# A nanobody against a bacterial MaoC-like protein

The nanobody covers a loop-rich surface of a bacterial MaoC-like domain-containing protein, where aromatic rings and prolines lie among charged side chains.

Target sequence: MSKTVVAPNISSLPDLVGTALGPSSWLTVSQSRIDDFARATGDDQWIHVDVERAKRESPFGQTIAHGYLTVSLASTLLPEIFRVEECSHVINYGVEKVRLKEPVYADSRMRLTGEISSVRKVSGGAARIVISLACEVEGARRAVCTAKGIYIYFP

Starting nanobody: QVQLAESGGGLVQAGGSLRLSCAASGRGSNFNVKGWFRQAPGKERDFVAGIEWESGRTYYADSVKGRFTITRDNYKNTLYLQMDSLKPEDTAVYYCKGMNLDLATSRLYEVWGQGTLVTVSS

The two are predicted to dock like this:
């Protein structure tokens, strides 16, 4: 079980700058998950969904996940590695500096790590947090995706 | 204009070795993925081995694992395929392929080489 860093309240968040987060549990990026993402987005290019063609024509010999699927899954894994207890809600304000570094193959296992990069107080007792996020794939030598997640926590 | 030039094919006895080379030249020849494919007489062209150019991560068809090794030389912009323990069923025209894969959009730009014949005799 991955360790979750839990801030008791918003006022404690500045003390957490530099804190390492995760890793999360492993998540399988299954072919069916890739197919669902293709259907939802309309991006059904053969390298994502055509398993038999990929075995013959892909320079990987297999299908790959969409790059933005990996970014999307990072946001899903964040609650496993970081939470704030005394807050009314959190807003995913945005993501910046997304770098897609390596392809993610069908049926790879992916997990999330992070680090709290900055905390800024904003109006109404809320705080804006930047978390440096990294998606790791089992067996890969480096993160397959990095990004800076931007979140606003409200009292 | 991008060109891929394969070399190193030929006739070899079963159990022997060959090393194929694929030199890339021209504007846009900096592919982020490269690979080897082969086409035996009367068959479709099939994947043999691939390499992610920057990371060096490699992939192999099951039929060649343990016998073939794909490598690259960034300085020479050249892809290699070391083929050991060759079998008659490895007889094929071998093609080099360069590919630029945009990881965000998955758009592909790909270029094929002209091919080099490998014949493995008993």
């Amino acid at each position: 079980m991955s360790k979750t860093v839990v801030a008791p309240n918003i006022s404690s968040l500045p003390d957490l700058v530099g804190t390492a987060l995760g890793p999360s549990s492993w998540l399988t990026v299954s072919q069916s998950r890739i197919d669902d993402f293709a259907r939802a987005t309309g991006d059904d290019q053969w390298i994502h969904v055509d398993v038999e063609r990929a075995k013959r024509e892909s320079p990987f010999g297999q299908t790959i996940a969409h790059g933005y699927l990996t970014v999307s899954l990072a946001s899903t894994l964040l609650p496993e590695i970081f939470r704030v207890e005394e807050c009314s809600h959190v807003i995913n304000y945005g993501v910046e500096k997304v770098r897609l570094k390596e392809p993610v193959y069908a049926d790879s296992r992916m997990r999330l790590t992070g680090e709290i990069s900055s905390v800024r107080k904003v109006s109404g007792g809320a705080a804006r947090i930047v978390i440096s996020l990294a998606c790791e794939v089992e067996g890969a030598r480096r993160a397959v995706c990095t990004a800076k997640g931007i979140y606003i926590y409200f009292p | 204009q991008v060109q891929l030039a394969e070399s190193g094919g030929g006739l070899v006895q079963a159990g022997g070795s060959l090393r194929l080379s694929c030199a890339a030249s021209g504007r846009g020849s900096n592919f982020n993925v490269k690979g080897w494919f082969r086409q035996a007489p009367g068959k479709e062209r099939d994947f043999v081995a691939g390499i992610e150019w920057e990371s060096g991560r490699t992939y192999y068809a099951d039929s060649v694992k343990g016998r073939f090794t794909i490598t690259r030389d960034n300085y020479k912009n050249t892809l290699y395929l070391q083929m050991d323990s060759l079998k008659p069923e490895d007889t094929a025209v071998y093609y080099c392929k360069g590919m630029n894969l945009d990881l965000a959009t998955s758009r592909l730009y790909e270029v094929w080489g002209q091919g080099t014949l490998v014949t493995v005799s008993s």

Numbering runs sequentially along each chain, not by an antibody scheme. All structures and effects on binding here are computed predictions, not measurements. Each trial makes one or two swaps in the reference, the best design so far, and is judged against it.

## CDR2 and the surface around target Tyr105

What happens when E52L in CDR2 is paired with L101V in CDR3? Predicted binding is essentially unchanged, so the starting design remains the reference. Binder Leu52 keeps the glutamate's contacts with target Phe60 and Pro103, gives up a hydrogen bond to target Tyr105, and removes a negative charge beside target Glu102. The shorter binder Val101 still meets target Phe60 but no longer reaches Ile64.

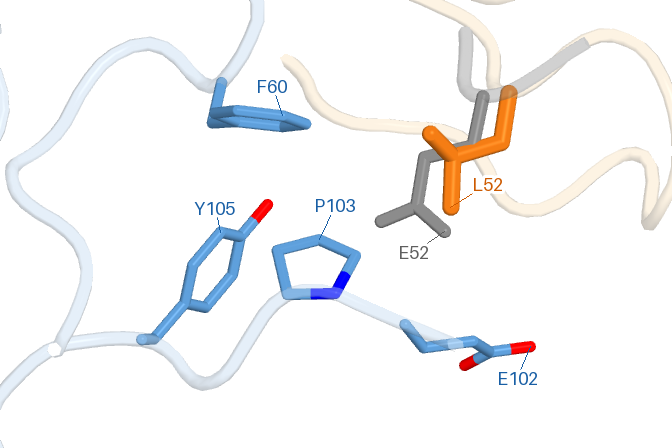
E52L near target Phe60, Glu102, Pro103 and Tyr105, with the old side chain gray, the new one orange and target residues blue. Dashes in these pictures mark polar contacts in a single prediction; the description keeps to bonds found in a majority of the models.

How does CDR2 respond to R57M with Y59D? Predicted binding is reduced. Binder Tyr59 lay against target Phe60 and Tyr105, hydrogen bonding to the latter, while binder Arg57 only grazed the surface. The variant cannot be placed reliably, so its contacts offer no explanation.

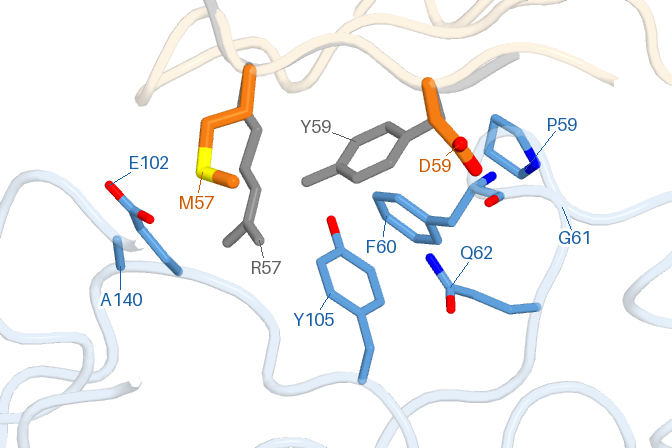
R57M and Y59D laid onto the reference pose, near target Phe60, Glu102 and Tyr105.

What does E52L do alone? It improves predicted binding and enters the reference. The leucine again rests on target Phe60 and Pro103, and relieving repulsion from target Glu102 plausibly outweighs the lost hydrogen bond. By comparison, L101V seems to have cancelled this benefit in the first trial.

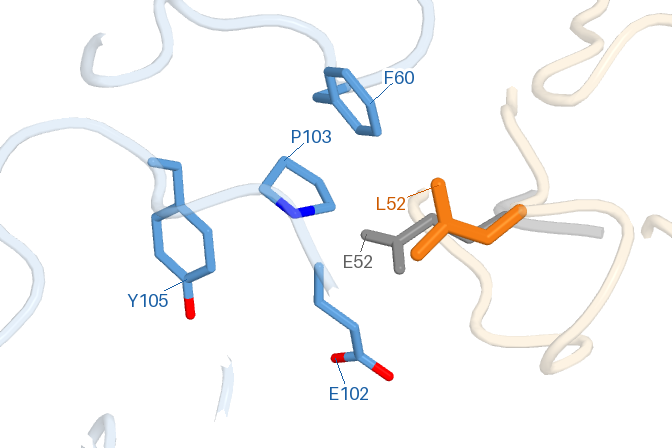
E52L beside target Phe60, Glu102, Pro103 and Tyr105.

What follows from Y59T in CDR2? Predicted binding is improved, and the swap is kept. The tyrosine touched target Phe60 and Tyr105, whereas threonine touches only Tyr105. Nearby, binder Ser55 gains a hydrogen bond to target Glu102 and binder Arg57 settles against target Ala140, suggesting that a smaller residue lets the loop sit better.

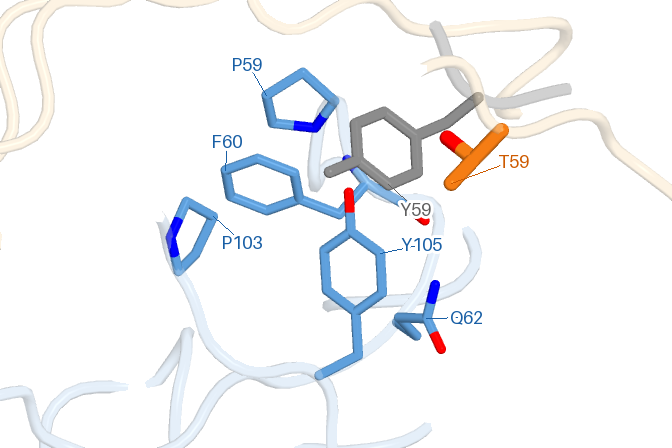
Y59T among target Pro59, Phe60 and Tyr105.

## CDR3, target Trp46 and the neighbouring surface

Does moving a methyl branch, with L108I in CDR3, matter? Predicted binding is improved, making this the reference. Leucine leaned on target Trp46, while isoleucine spans target Gln45, Trp46 and Ile47. Binder Met99 also picks up the latter two. Branching closer to the backbone appears to suit this largely nonpolar patch.

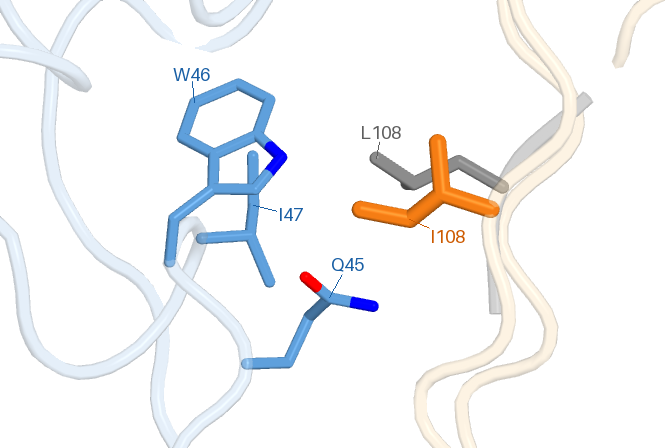
L108I against target Gln45, Trp46 and Ile47.

How do L52Q in CDR2 and A104L in CDR3 fare together? The pair reduces predicted binding. Binder Gln52 hydrogen bonds to target Tyr105 but loses the leucine's contact with target Glu102. Binder Leu104 reaches target Leu100 as well as Tyr68, which alanine already touched. Added contacts evidently do not guarantee a gain, and neither swap can be singled out.

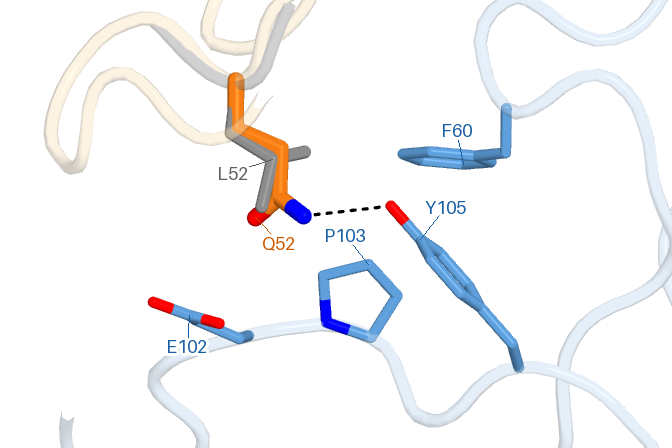
L52Q near target Phe60, Glu102, Pro103 and Tyr105.

What is the effect of E110L, near the end of CDR3? Predicted binding is reduced. The glutamate only brushed target Trp46 and Arg53, and leucine finds no lasting partner. Binder Met99 moves from target Trp46 and Ile47 to Phe60, so the cost may be indirect, but the contacts do not clearly explain it.

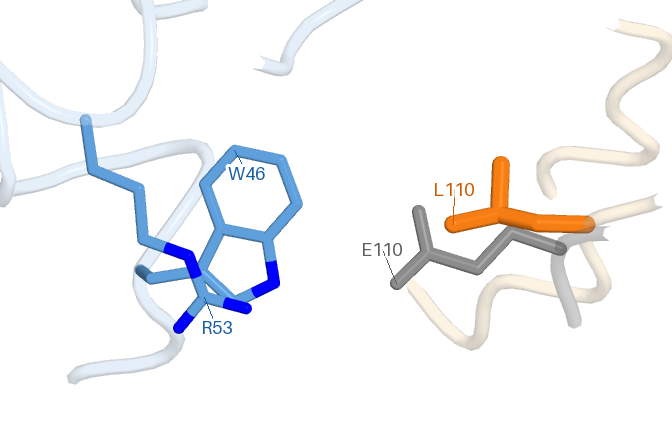
E110L with target Trp46 and Arg53.

What if L52N in CDR2 accompanies S106A in CDR3? Predicted binding is greatly reduced. Binder Asn52 only skims target Glu102 and Pro103 and leaves Phe60. Binder Ala106 still touches target His48, but the serine's hydrogen bonds to target Asp43, Gln45 and His48 are gone. Both loops lose contacts, and their shares of the cost cannot be separated.

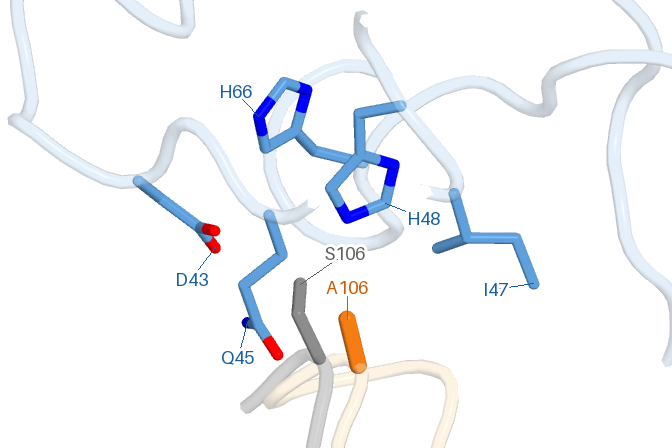
S106A among target Asp43, Gln45 and His48.

## The target loops carrying Glu102 and Gln45

How do S55T and R57V, both in CDR2, perform? Together they reduce predicted binding. Target Glu102 had a hydrogen bond from binder Ser55 and a salt bridge with binder Arg57, which also lay on target Tyr105. The replacements make only glancing contacts, so the acid's loss of its polar partners is a likely cause.

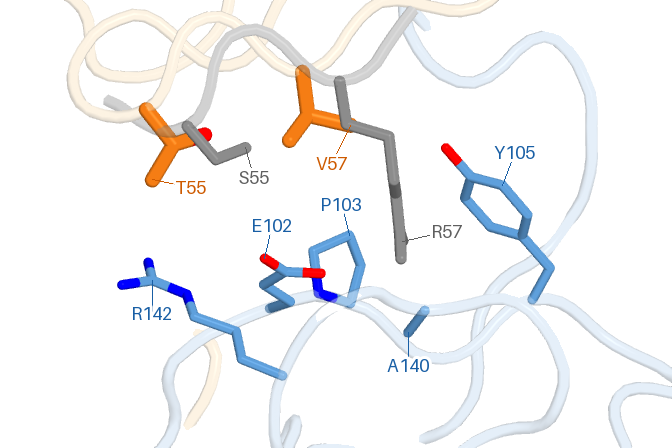
S55T and R57V near target Glu102, Tyr105 and Arg142.

What about R57P on its own? Predicted binding is reduced here too. Proline scarcely reaches target Glu102 and replaces neither the salt bridge nor the contact with target Tyr105. Arginine's length and charge probably both help, though proline may also strain the backbone.

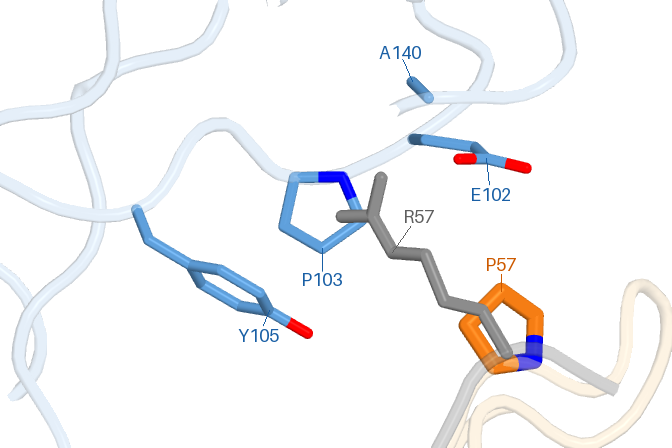
R57P beside target Glu102, Tyr105 and Ala140.

What does L103I do in the middle of CDR3? This swap reduces predicted binding. Isoleucine keeps the leucine's contacts with target Leu100, Glu102 and Pro103, but a hydrogen bond between its backbone and that of target Gly67 disappears. Here, branching near the main chain may hold the loop in a less suitable position.

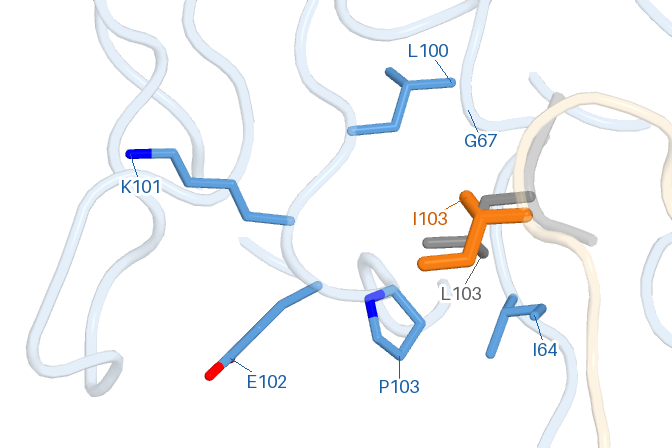
L103I among target Gly67, Leu100, Glu102 and Pro103.

How does CDR3 take I108P? The result is a large reduction in predicted binding. Where isoleucine covered target Gln45, Trp46 and Ile47, proline just grazes the first two. Binder Ser106 also loses its hydrogen bond to target Asp43, which suggests a distorted loop as well as lost packing.

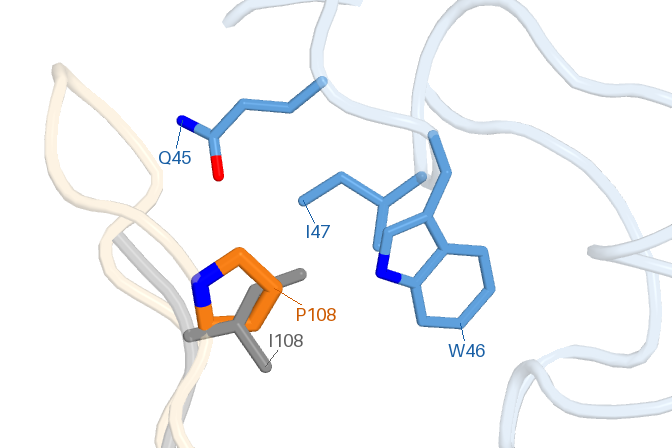
I108P against target Gln45, Trp46 and Ile47.

What happens when L52K puts a positive charge in CDR2? Predicted binding is reduced. Of the leucine's partners, target Phe60, Glu102 and Pro103, lysine keeps only Pro103, and it forms no salt bridge. The position seems to favor nonpolar packing over a charge of either sign.

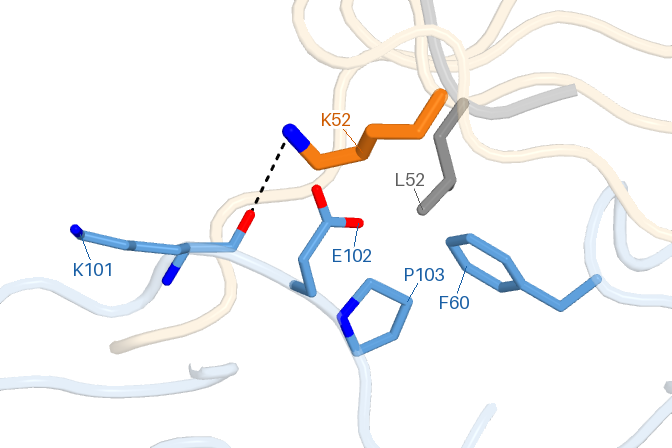
L52K near target Phe60, Glu102 and Pro103.

## Target Pro59, Phe60 and their surroundings

What comes of K34R in CDR1 with K97Y at the base of CDR3? Predicted binding is improved, and both swaps join the reference. Binder Lys97 hydrogen bonded to the backbone of target Glu57, while Tyr97 lies against target Pro59. Binder residue 34 goes from brushing that proline to having no stable contact. Aromatic rings pair well with proline, so the tyrosine is a plausible contributor, but this trial does not isolate it.

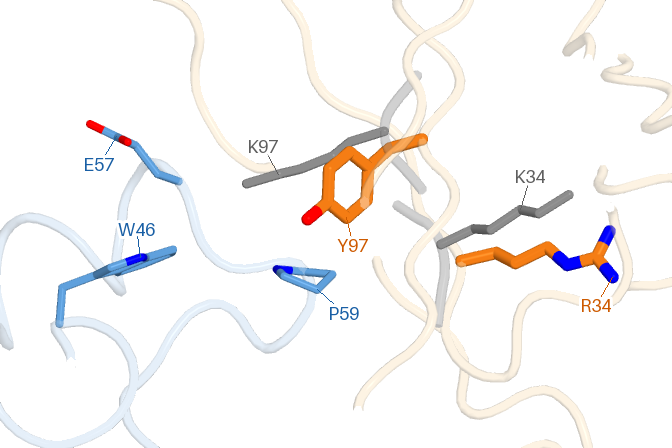
K34R and K97Y with target Trp46, Glu57 and Pro59.

How do L103R and S106T act together in CDR3? Predicted binding is sharply reduced. Binder Leu103 lay along target Leu100 through Pro103, whereas arginine hardly meets even Leu100. Binder Thr106 loses the serine's hold on target His48. The whole nanobody shifts, perhaps because two footholds are disturbed at once.

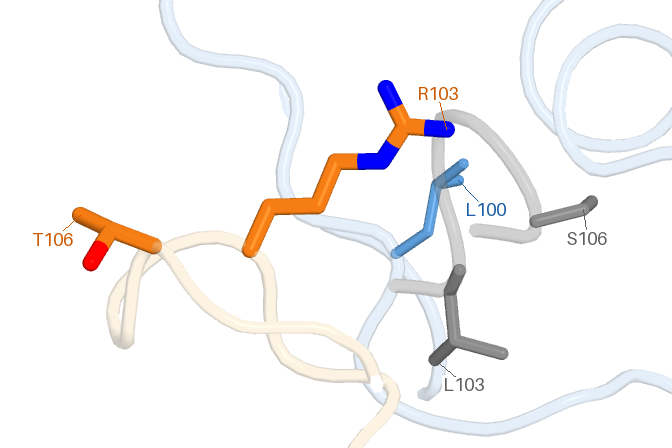
L103R and S106T near target Leu100, with the old binder laid onto the new pose.

What if T59Y returns the original tyrosine to CDR2? Predicted binding is greatly reduced. The ring adds target Phe60 to the threonine's contact with target Tyr105, so the contacts alone do not account for the result. Both directions of this swap favor threonine, suggesting that the larger ring fits awkwardly.

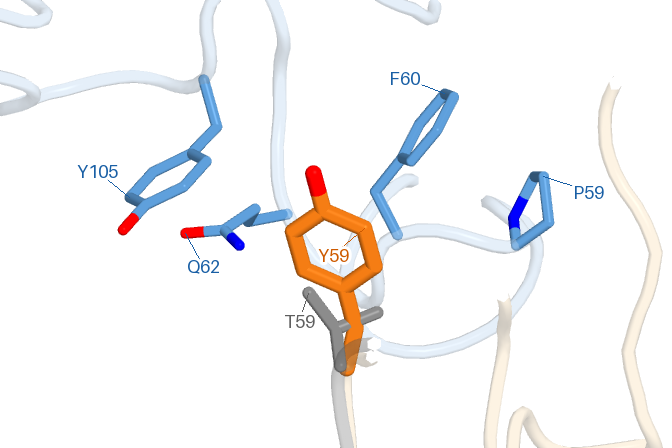
T59Y among target Pro59, Phe60 and Tyr105.

What does adding a side chain with G50L do at the start of CDR2? It reduces predicted binding by a wide margin. Glycine lay just within reach of target Pro59, and leucine presses on both Pro59 and Phe60. However, binder Val33 loses target Pro59, and binder Phe37 loses target Glu57 and Ser58. The added bulk probably wedges this target loop away from its other partners.

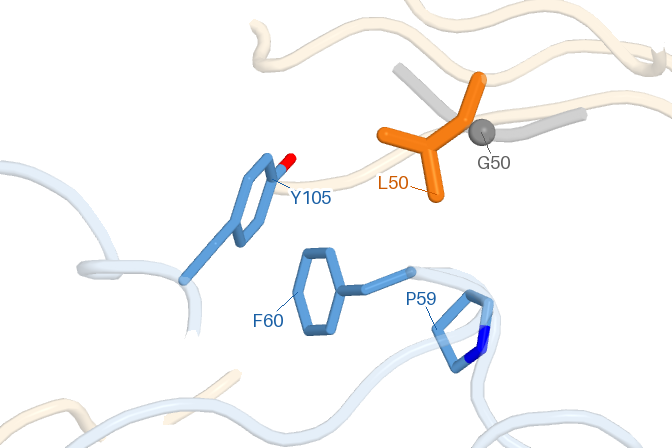
G50L beside target Pro59, Phe60 and Tyr105.

## The whole interface

The best design carries K34R, E52L, Y59T, K97Y and L108I. Its predicted binding is greatly improved over the start, and its interface is modelled with confidence.

Final nanobody: QVQLAESGGGLVQAGGSLRLSCAASGRGSNFNVRGWFRQAPGKERDFVAGILWESGRTTYADSVKGRFTITRDNYKNTLYLQMDSLKPEDTAVYYCYGMNLDLATSRIYEVWGQGTLVTVSS

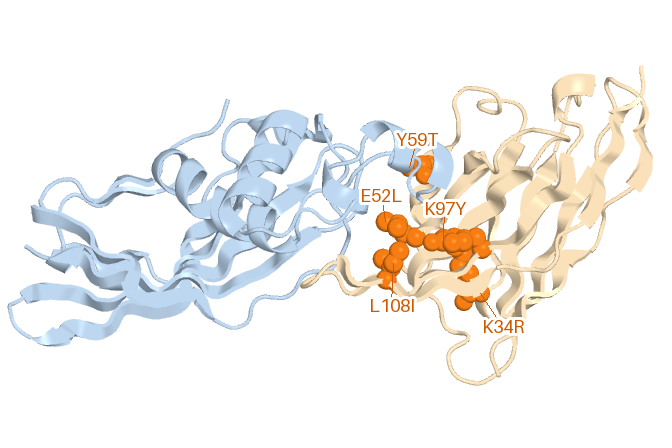
The final complex, with the target pale blue, the binder pale orange and side chains that differ from the start as orange spheres.

The predictions favor a close nonpolar fit around target Pro59 and Phe60, supplied by binder Val33, Phe37, Phe47, Leu52, Tyr97, Met99 and Leu101. This region also seems to need room, with glycine preferred at binder position 50 and threonine at 59.

In CDR3, they favor Leu103 along target Leu100 through Pro103, and Ser106 hydrogen bonding to target His48, although that serine was only changed in paired swaps. Isoleucine is preferred at binder position 108, even though its contacts around target Trp46 are not prominent in the final model.

Polar partners complete the site. Binder Glu44 and Asp46 pair with target Arg56, and binder Glu54 with target Arg142, though no trial tests these salt bridges. Binder Ser55 and Arg57 are best retained near target Glu102 and Tyr105.

On the binder, the predictions argue against bulk at 50 or 59, charged and probably other polar residues at 52, proline at 57 or 108, isoleucine at 103, and leucine in place of Glu110.